Changing a nanobody's interface with a DUF7455 domain protein

The target was a DUF7455 domain-containing protein from Dactylosporangium, possibly a single domain of it, with this sequence: MTPMLISRPAVESVPELVGERCDSCGAAAKAVVTFGDAGDLAFCGHHAKKFGDRISATADKVIVEQGFDWR

The starting binder was a nanobody of 118 residues: QVQLQESGGGLVQAGGSLRLSCAASGYTDDIINMGWYRQAPGKEREFVAAILMFGRTNYADSVKGRFTISRDNAKNTVYLQMNSLKPEDTAVYYCAALLAGGINAYYWGQGTQVTVSS

Structure prediction before any mutation:
């Protein structure tokens, strides 16, 4: 019974991220992280895990490929 | 944790140009994005433009094609080049920065007035 069940970010799974490239390295993205009006950052699997903890506390939403453990 | 200093505002005739600057100081390594919002008298603050940590940009529809956001990482400074200015662009422009890992993650400058006369 904690507010943590409503905490940011909202996480959605999709079967495939089509056309998205990691903003850090250019590889195929496994996650897209949304920051309201400012827009999105996309991450490959490596960089999603590297930045996940620092960014997830501030993101509005994360969209991940089904089956990818983004944290 | 981070301080934002705006400059570059002023009075300009319609059709003219201005360039706003926002210098960030303090713990700037944690900045996820920086950007600009504006508030006209009697209106709510609205998004103008943002640049994210790896260079991706986003713009409000009302300024696309006229405004350009850019960043000088060496100086931790963000610029808003405003071209083809219209009277409806008149507002106080606020720089904003979103920092990673914090509860109150948005930091704001004090604002700079832009006035576009016809």

Residues are numbered sequentially along each chain, not by an antibody scheme. All structures and binding outcomes here were computed, and none was measured.

The site on the target included the strand residues Phe35, Ala38, Gly39, Asp40, Leu41 and Phe43, the helical residues Phe51, Arg54, Ile55 and Thr58, and the loop residues Arg21, Asp23 and Asp37. It thus offered a mixture of hydrophobic and charged groups. The starting nanobody met it with all three binding loops, CDR1, CDR2 and CDR3, and with Phe47 of its framework. Each variant was made from the best design so far and compared with it.

1. The first variant combined N33D in CDR1 with L99E in CDR3 and was predicted to bind far more weakly than the starting design. Binder Asn33 had rested against target Ala38, while binder Leu99 had only grazed target Thr58. The variant could not be placed reliably on the target, so its new contacts were unknown. Two added carboxylates may have been costly near a site with acidic groups of its own, but neither change was tested alone.

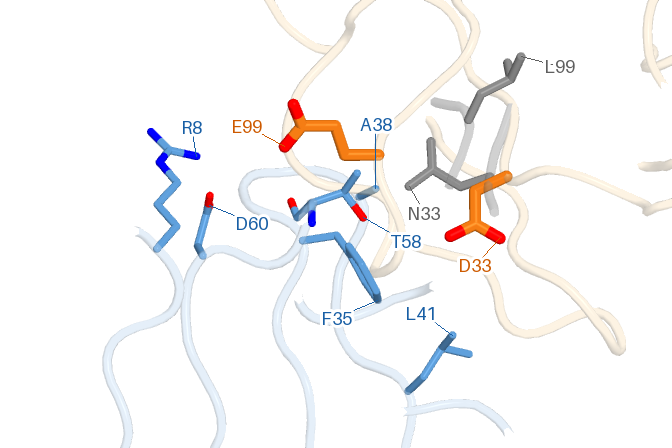
N33D and L99E are laid onto the earlier pose near target Ala38 and Thr58, with old side chains gray, new ones orange and target residues blue. Each close-up shows one of several predicted models, with close polar atoms joined by dashes; a bond that most other predictions lack is treated as absent in the text.

2. Relative to the starting design, N58Q in CDR2 gave a poorer predicted binder. Binder Asn58 had formed a hydrogen bond to the backbone of target Asp37, and with glutamine no dependable binding geometry emerged. Glutamine keeps the amide but carries it one methylene farther out, which suggested that reach mattered for this bond.

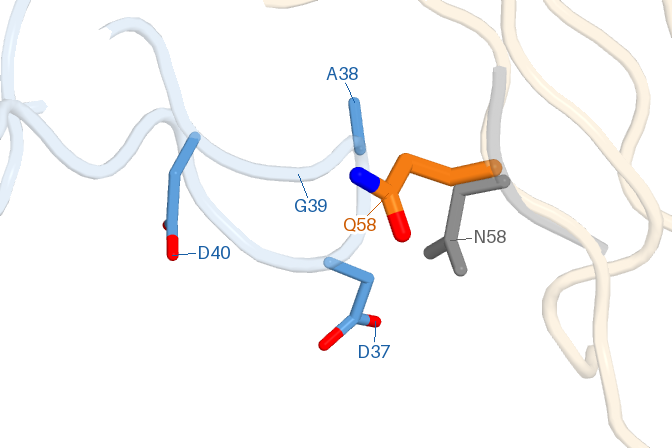
N58Q is shown beside target Asp37, Ala38 and Gly39.

3. R56Y in CDR2 together with Y106W in CDR3 made predicted binding far weaker. Binder Arg56 had made a salt bridge to target Asp23 and lain against target Asp40, hydrogen bonding to its backbone. Binder Tyr106 had made only glancing contact with target Phe35. The new complex was too uncertain to show whether the lost polar contacts or the new ring shapes were responsible.

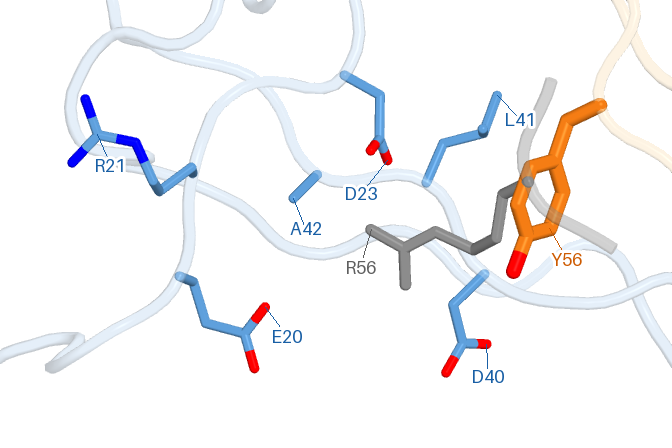
R56Y is shown with target Arg21, Asp23 and Asp40.

4. A105S in CDR3 was estimated to leave binding about the same. Alanine and serine alike just brushed target Thr58, so the added hydroxyl probably had little to gain or lose at this edge. Elsewhere, binder Arg56 lost its close packing against target Asp40, without evident cost. The change was not kept.

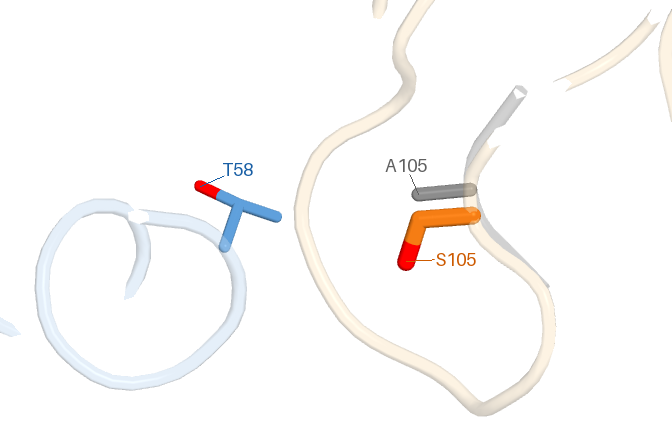
A105S is shown next to target Thr58.

5. For N33D paired with F54W in CDR2, the prediction was a much looser binder than the starting design. Binder Phe54 had lain against target Asp23, Ser24, Phe43 and Phe51, and binder Asn33 against target Ala38. The variant had no trustworthy placement. Both variants carrying Asp33 had now fared badly, hinting that a charge beside the target's alanine was unwelcome, although the larger indole could also have contributed.

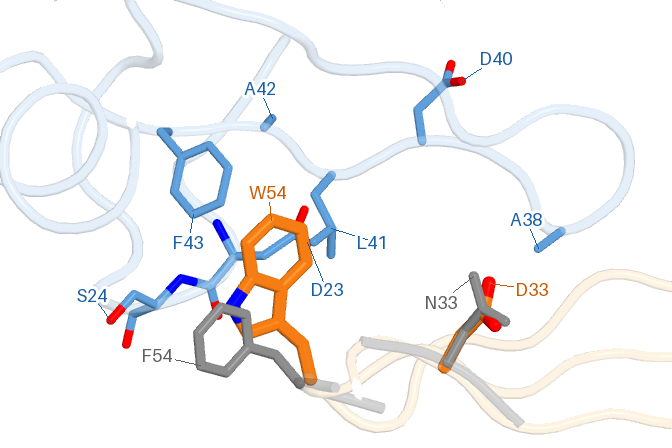
F54W and N33D are laid onto the earlier pose near target Asp23, Ser24, Ala38 and Phe43.

6. A50M in CDR2 was evaluated next and was predicted to bind far more weakly than the starting design. The methyl group of binder Ala50 had sat directly against target Ala38, whereas the methionine variant found no well-defined position. Two alanines in contact bring the main chains close together, so there was probably too little room for a long side chain.

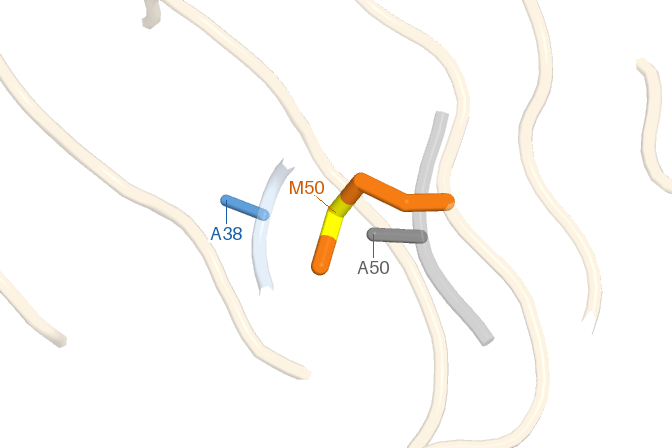
A50M is shown opposite target Ala38.

7. Compared with the starting design, L52F and M53I in CDR2 made a far poorer binder in the prediction. Binder Leu52 had contacted target Asp40 and Leu41, and binder Met53 had met the same leucine. No reliable complex resulted. A rigid ring and a side chain branched near the backbone both kept the surface hydrophobic, so the likely difficulty was shape, at either position or both.

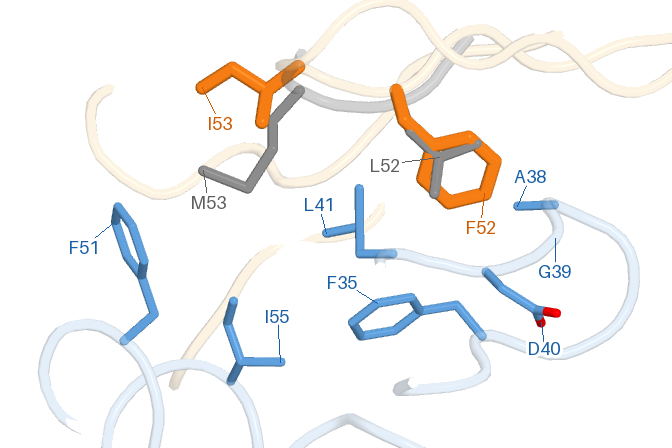
L52F and M53I are laid onto the earlier pose near target Phe35, Asp40 and Leu41.

8. I32K in CDR1 made modelled binding much weaker. Binder Ile32 had leaned on the ring of target Phe35, and with lysine the binder's placement became uncertain. Burying an ammonium group against a hydrophobic surface strips away its water without supplying a partner, a plausible cause of the loss.

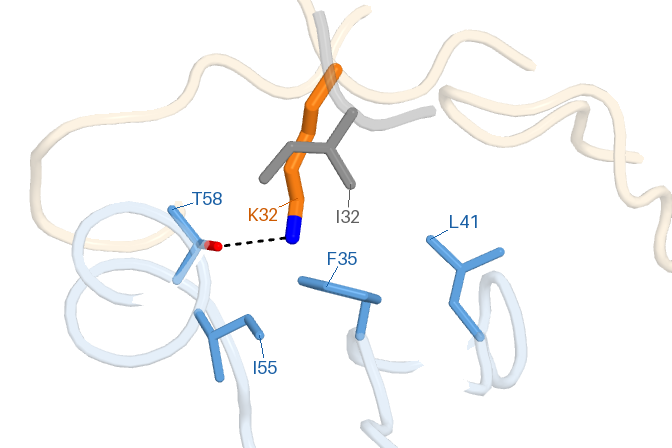
I32K is shown with target Phe35, Leu41, Ile55 and Thr58.

9. R56K was estimated to boost binding. Binder Lys56 kept arginine's salt bridge to target Asp23 and its hydrogen bond to the backbone of target Asp40. It also settled against Asp23 and added a salt bridge to Asp40, while binder Asn33 eased away from target Ala38. In this pose, the shorter side chain seemed to place its charge where both carboxylates could share it. This variant became the best design so far, and R56K was carried forward.

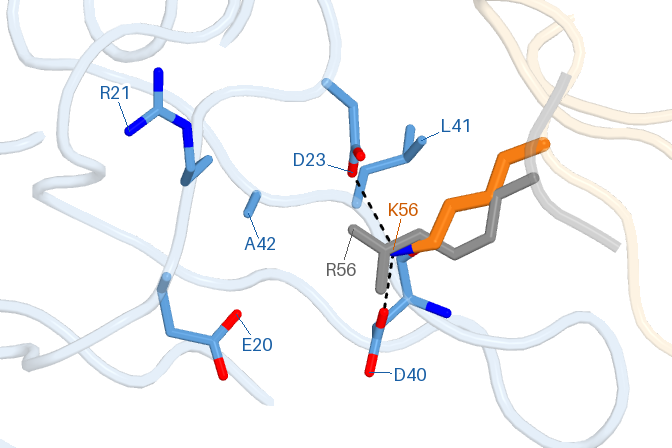
R56K is shown with target Arg21, Asp23 and Asp40.

10. With L52G and Y106F, the computed outcome was a far looser binder than the best design so far. In that design, binder Leu52 had nestled against target Phe35 and Leu41, whereas binder Tyr106 had scarcely reached Phe35. The variant could not be positioned with confidence. Glycine removes the side chain and makes a loop more flexible, so L52G was the likelier cause, though it was not isolated.

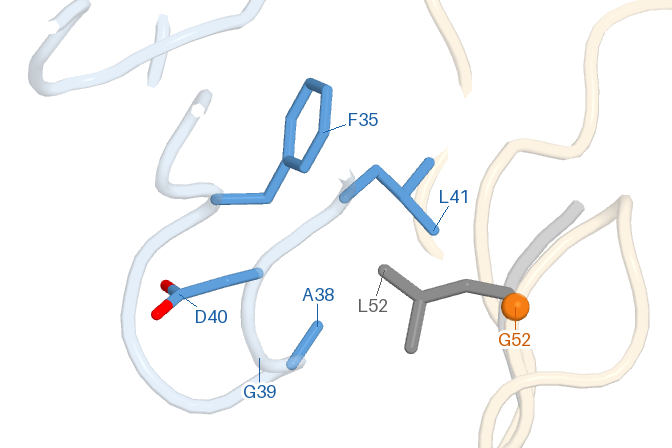
L52G is shown near target Phe35, Asp40 and Leu41.

11. When G102D in CDR3 was evaluated, it was predicted to bind about as strongly as the best design so far. Binder Gly102 had skimmed target Thr58, and the aspartate made similarly faint contact with target Ala57. The charge probably remained in water at the rim of the interface. The change was not carried forward.

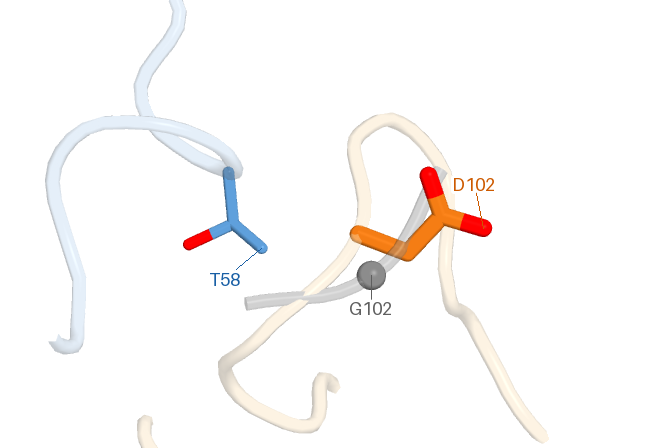
G102D is shown near target Thr58.

12. Relative to the best design so far, N33M with A50L gave a far poorer predicted binder. Binder Asn33 had only lightly touched target Phe35 and Ala38, while binder Ala50 had sat against Ala38. Both new side chains pressed on that alanine, but binder Phe47 lost its contact with it, and binder Leu98 lost target Phe35. The added bulk may have propped the surfaces apart. This agreed with the result for A50M, although a contribution from N33M could not be excluded.

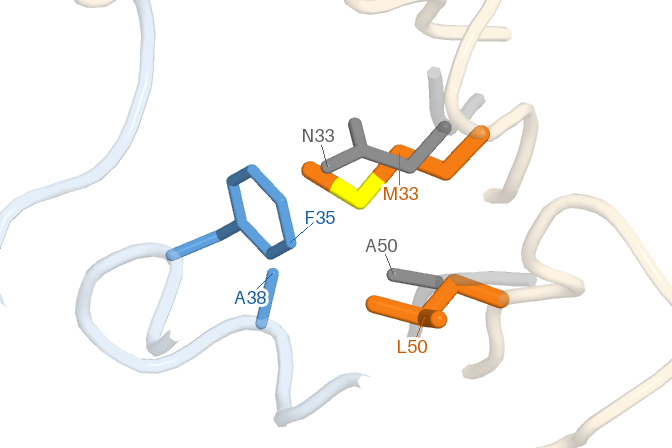
N33M and A50L are shown with target Phe35 and Ala38.

13. F54Y made predicted binding weaker. Binder Phe54 had contacted target Asp23, Ser24, Leu41, Phe43 and Phe51, but tyrosine kept only the polar Asp23 and Ser24. Binder Met53 also lost target Phe51, although binder Asn33 regained target Ala38. The hydroxyl may have kept the ring out of the hydrophobic patch, with too little gained elsewhere to compensate.

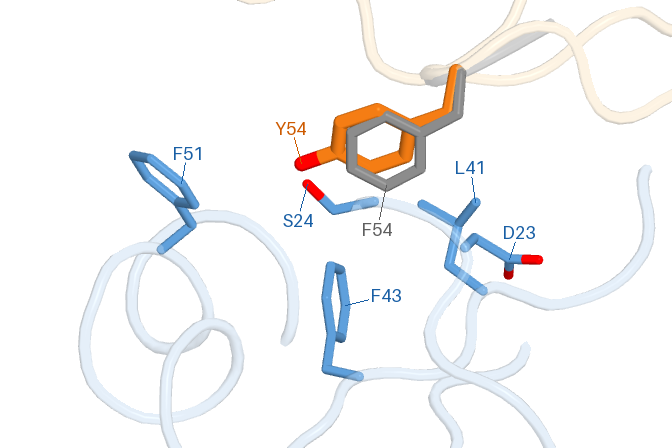
F54Y is shown among target Asp23, Ser24, Leu41, Phe43 and Phe51.

14. I32Y combined with N58I was estimated to diminish binding greatly. Binder Ile32 had touched target Phe35 and Ile55, and binder Asn58 had rested on target Ala38 while hydrogen bonding to the backbone of target Asp37. The new arrangement was too uncertain to interpret. An isoleucine side chain cannot make that hydrogen bond, and tyrosine may have fitted poorly, but their effects could not be separated.

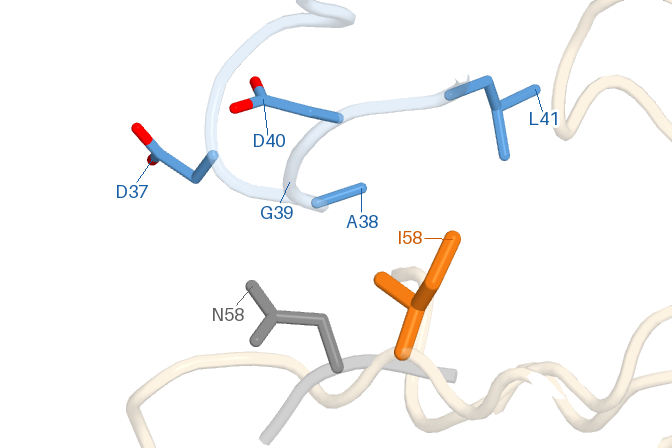
N58I is shown beside target Asp37, Ala38 and Gly39.

15. For M53I alone, the prediction was a looser binder than the best design so far. Binder Met53 had spanned target Leu41 and Phe51, whereas isoleucine reached only Leu41. The longer, more flexible methionine appeared better able to extend across this part of the site.

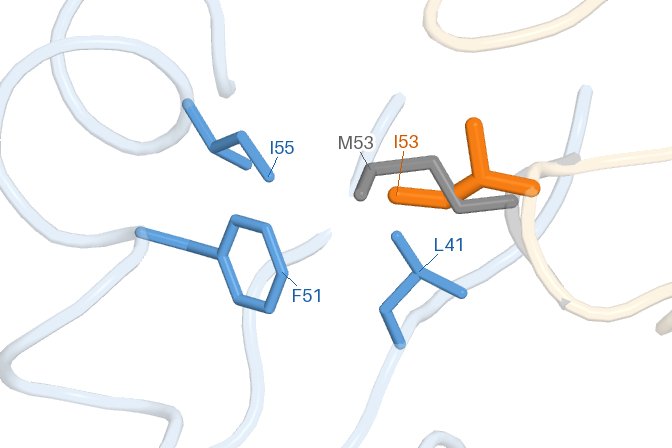
M53I is shown with target Leu41, Phe51 and Ile55.

16. The variant carrying I32W and N33F in CDR1 was predicted to bind more strongly than the best design so far. Binder Trp32 kept isoleucine's contacts with target Phe35 and Ile55, extended to target Leu41, Phe43, Phe51 and Arg54, and hydrogen bonded to target Thr58. Binder Phe33 lay against target Phe35 and Ala38, which asparagine had only grazed. Elsewhere, binder Asn58 gained a hydrogen bond to the backbone of target Ala38, and binder Met53 lost target Leu41. The rings probably helped by covering hydrophobic surface across strand and helix. Both changes were carried forward.

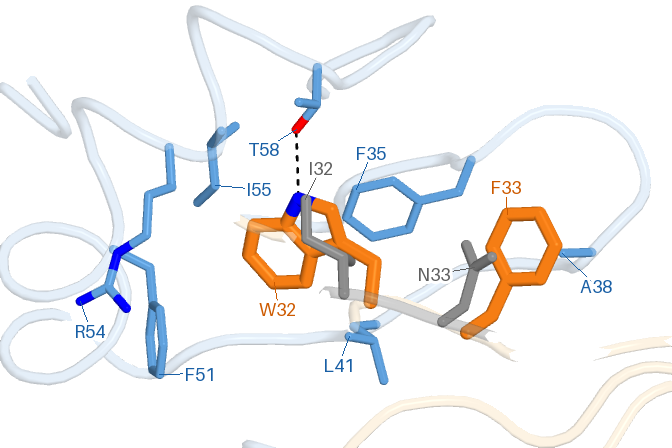
I32W and N33F are shown with target Phe35, Ala38, Leu41, Phe51, Arg54, Ile55 and Thr58.

17. Relative to this new design, W32Y made a far poorer predicted binder. Of the tryptophan's broad contacts, tyrosine retained only target Ile55. Binder Asp30 lost a salt bridge to target Arg54, and binder Phe54 lost target Phe43 and Phe51. New contacts from binder Met53 to target Leu41 and binder Leu98 to target Thr58 did not make up the difference. An aromatic ring alone was evidently insufficient, and the indole's size and shape seemed to matter. Trp32 was retained.

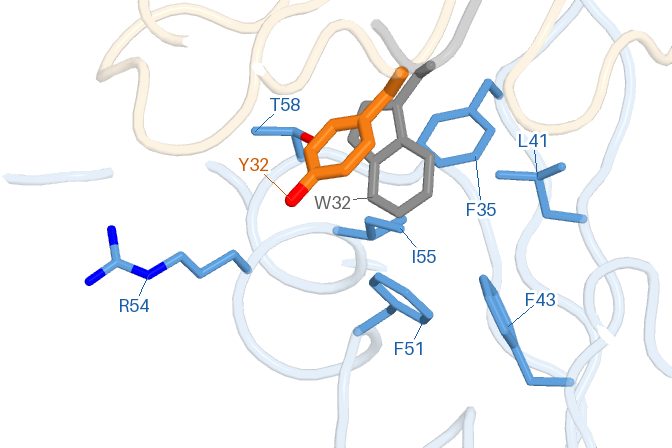
W32Y is shown among target Phe35, Leu41, Phe43, Phe51 and Ile55.

18. F54K together with K56I was estimated to boost binding. The binder shifted on the target. Its Lys54 touched only target Asp23, giving up phenylalanine's contacts with target Ser24, Phe43 and Phe51. Its Ile56 made no steady contact, so the salt bridges to target Asp23 and Asp40 disappeared. Binder Met53 exchanged target Phe51 for Asp23 and Leu41, and binder Leu98 gained target Thr58. The salt bridge from binder Asp30 to target Arg54 and the hydrogen bond from binder Trp32 to target Thr58 were also lost. Lys54 may have preserved a favorable charge near Asp23, but the contacts did not readily explain the gain. Both changes were kept.

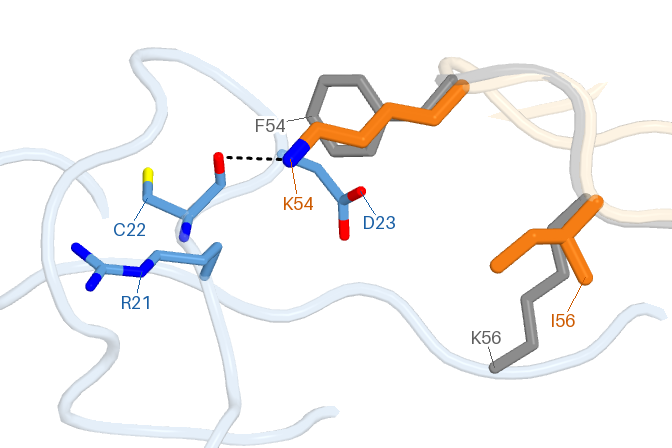
F54K and K56I are shown near target Arg21, Cys22 and Asp23, with the old binder laid onto the new pose.

The best design overall carried I32W, N33F, F54K and R56I relative to the start: QVQLQESGGGLVQAGGSLRLSCAASGYTDDIWFMGWYRQAPGKEREFVAAILMKGITNYADSVKGRFTISRDNAKNTVYLQMNSLKPEDTAVYYCAALLAGGINAYYWGQGTQVTVSS

It was predicted to bind far better than the starting nanobody, and its interface was modelled with confidence.

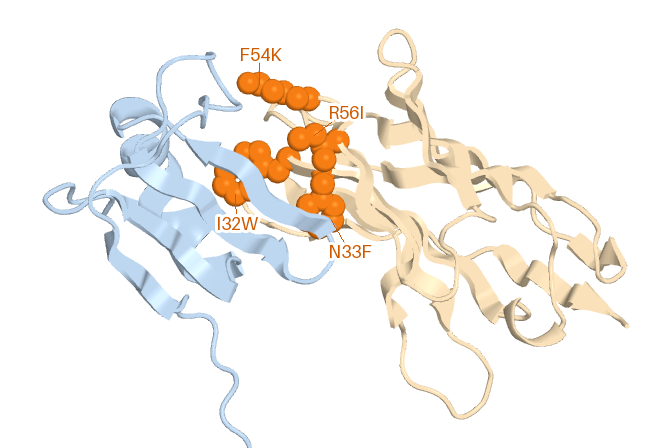
The whole final complex is shown with the target pale blue, the binder pale orange and the side chains that differ from the start as orange spheres.

For this target, the predictions favored large hydrophobic rings in CDR1. Binder Trp32 covered the patch formed by target Phe35, Leu41, Phe43, Phe51 and Ile55, and its neighbor Phe33 lay over target Phe35 and Ala38. Near that alanine, the favored binder residues were a small Ala50 and an Asn58 able to hydrogen bond to the target's backbone, with framework Phe47 alongside. Binder Leu52 and a flexible Met53 covered target Leu41. In CDR3, binder Leu99, Gly101 and Gly102 made backbone hydrogen bonds with target Arg54, and binder Leu98 met target Phe35 and Thr58. Every leading design kept a positive side chain near target Asp23, from binder position 56 or 54, so those positions were best considered together.

The predictions disfavored lysine or tyrosine at binder position 32, added bulk at 50, isoleucine at 53, tyrosine at 54 and glutamine at 58. Aspartate at 33 and phenylalanine or glycine at 52 also looked unfavorable, though they were seen only alongside other changes.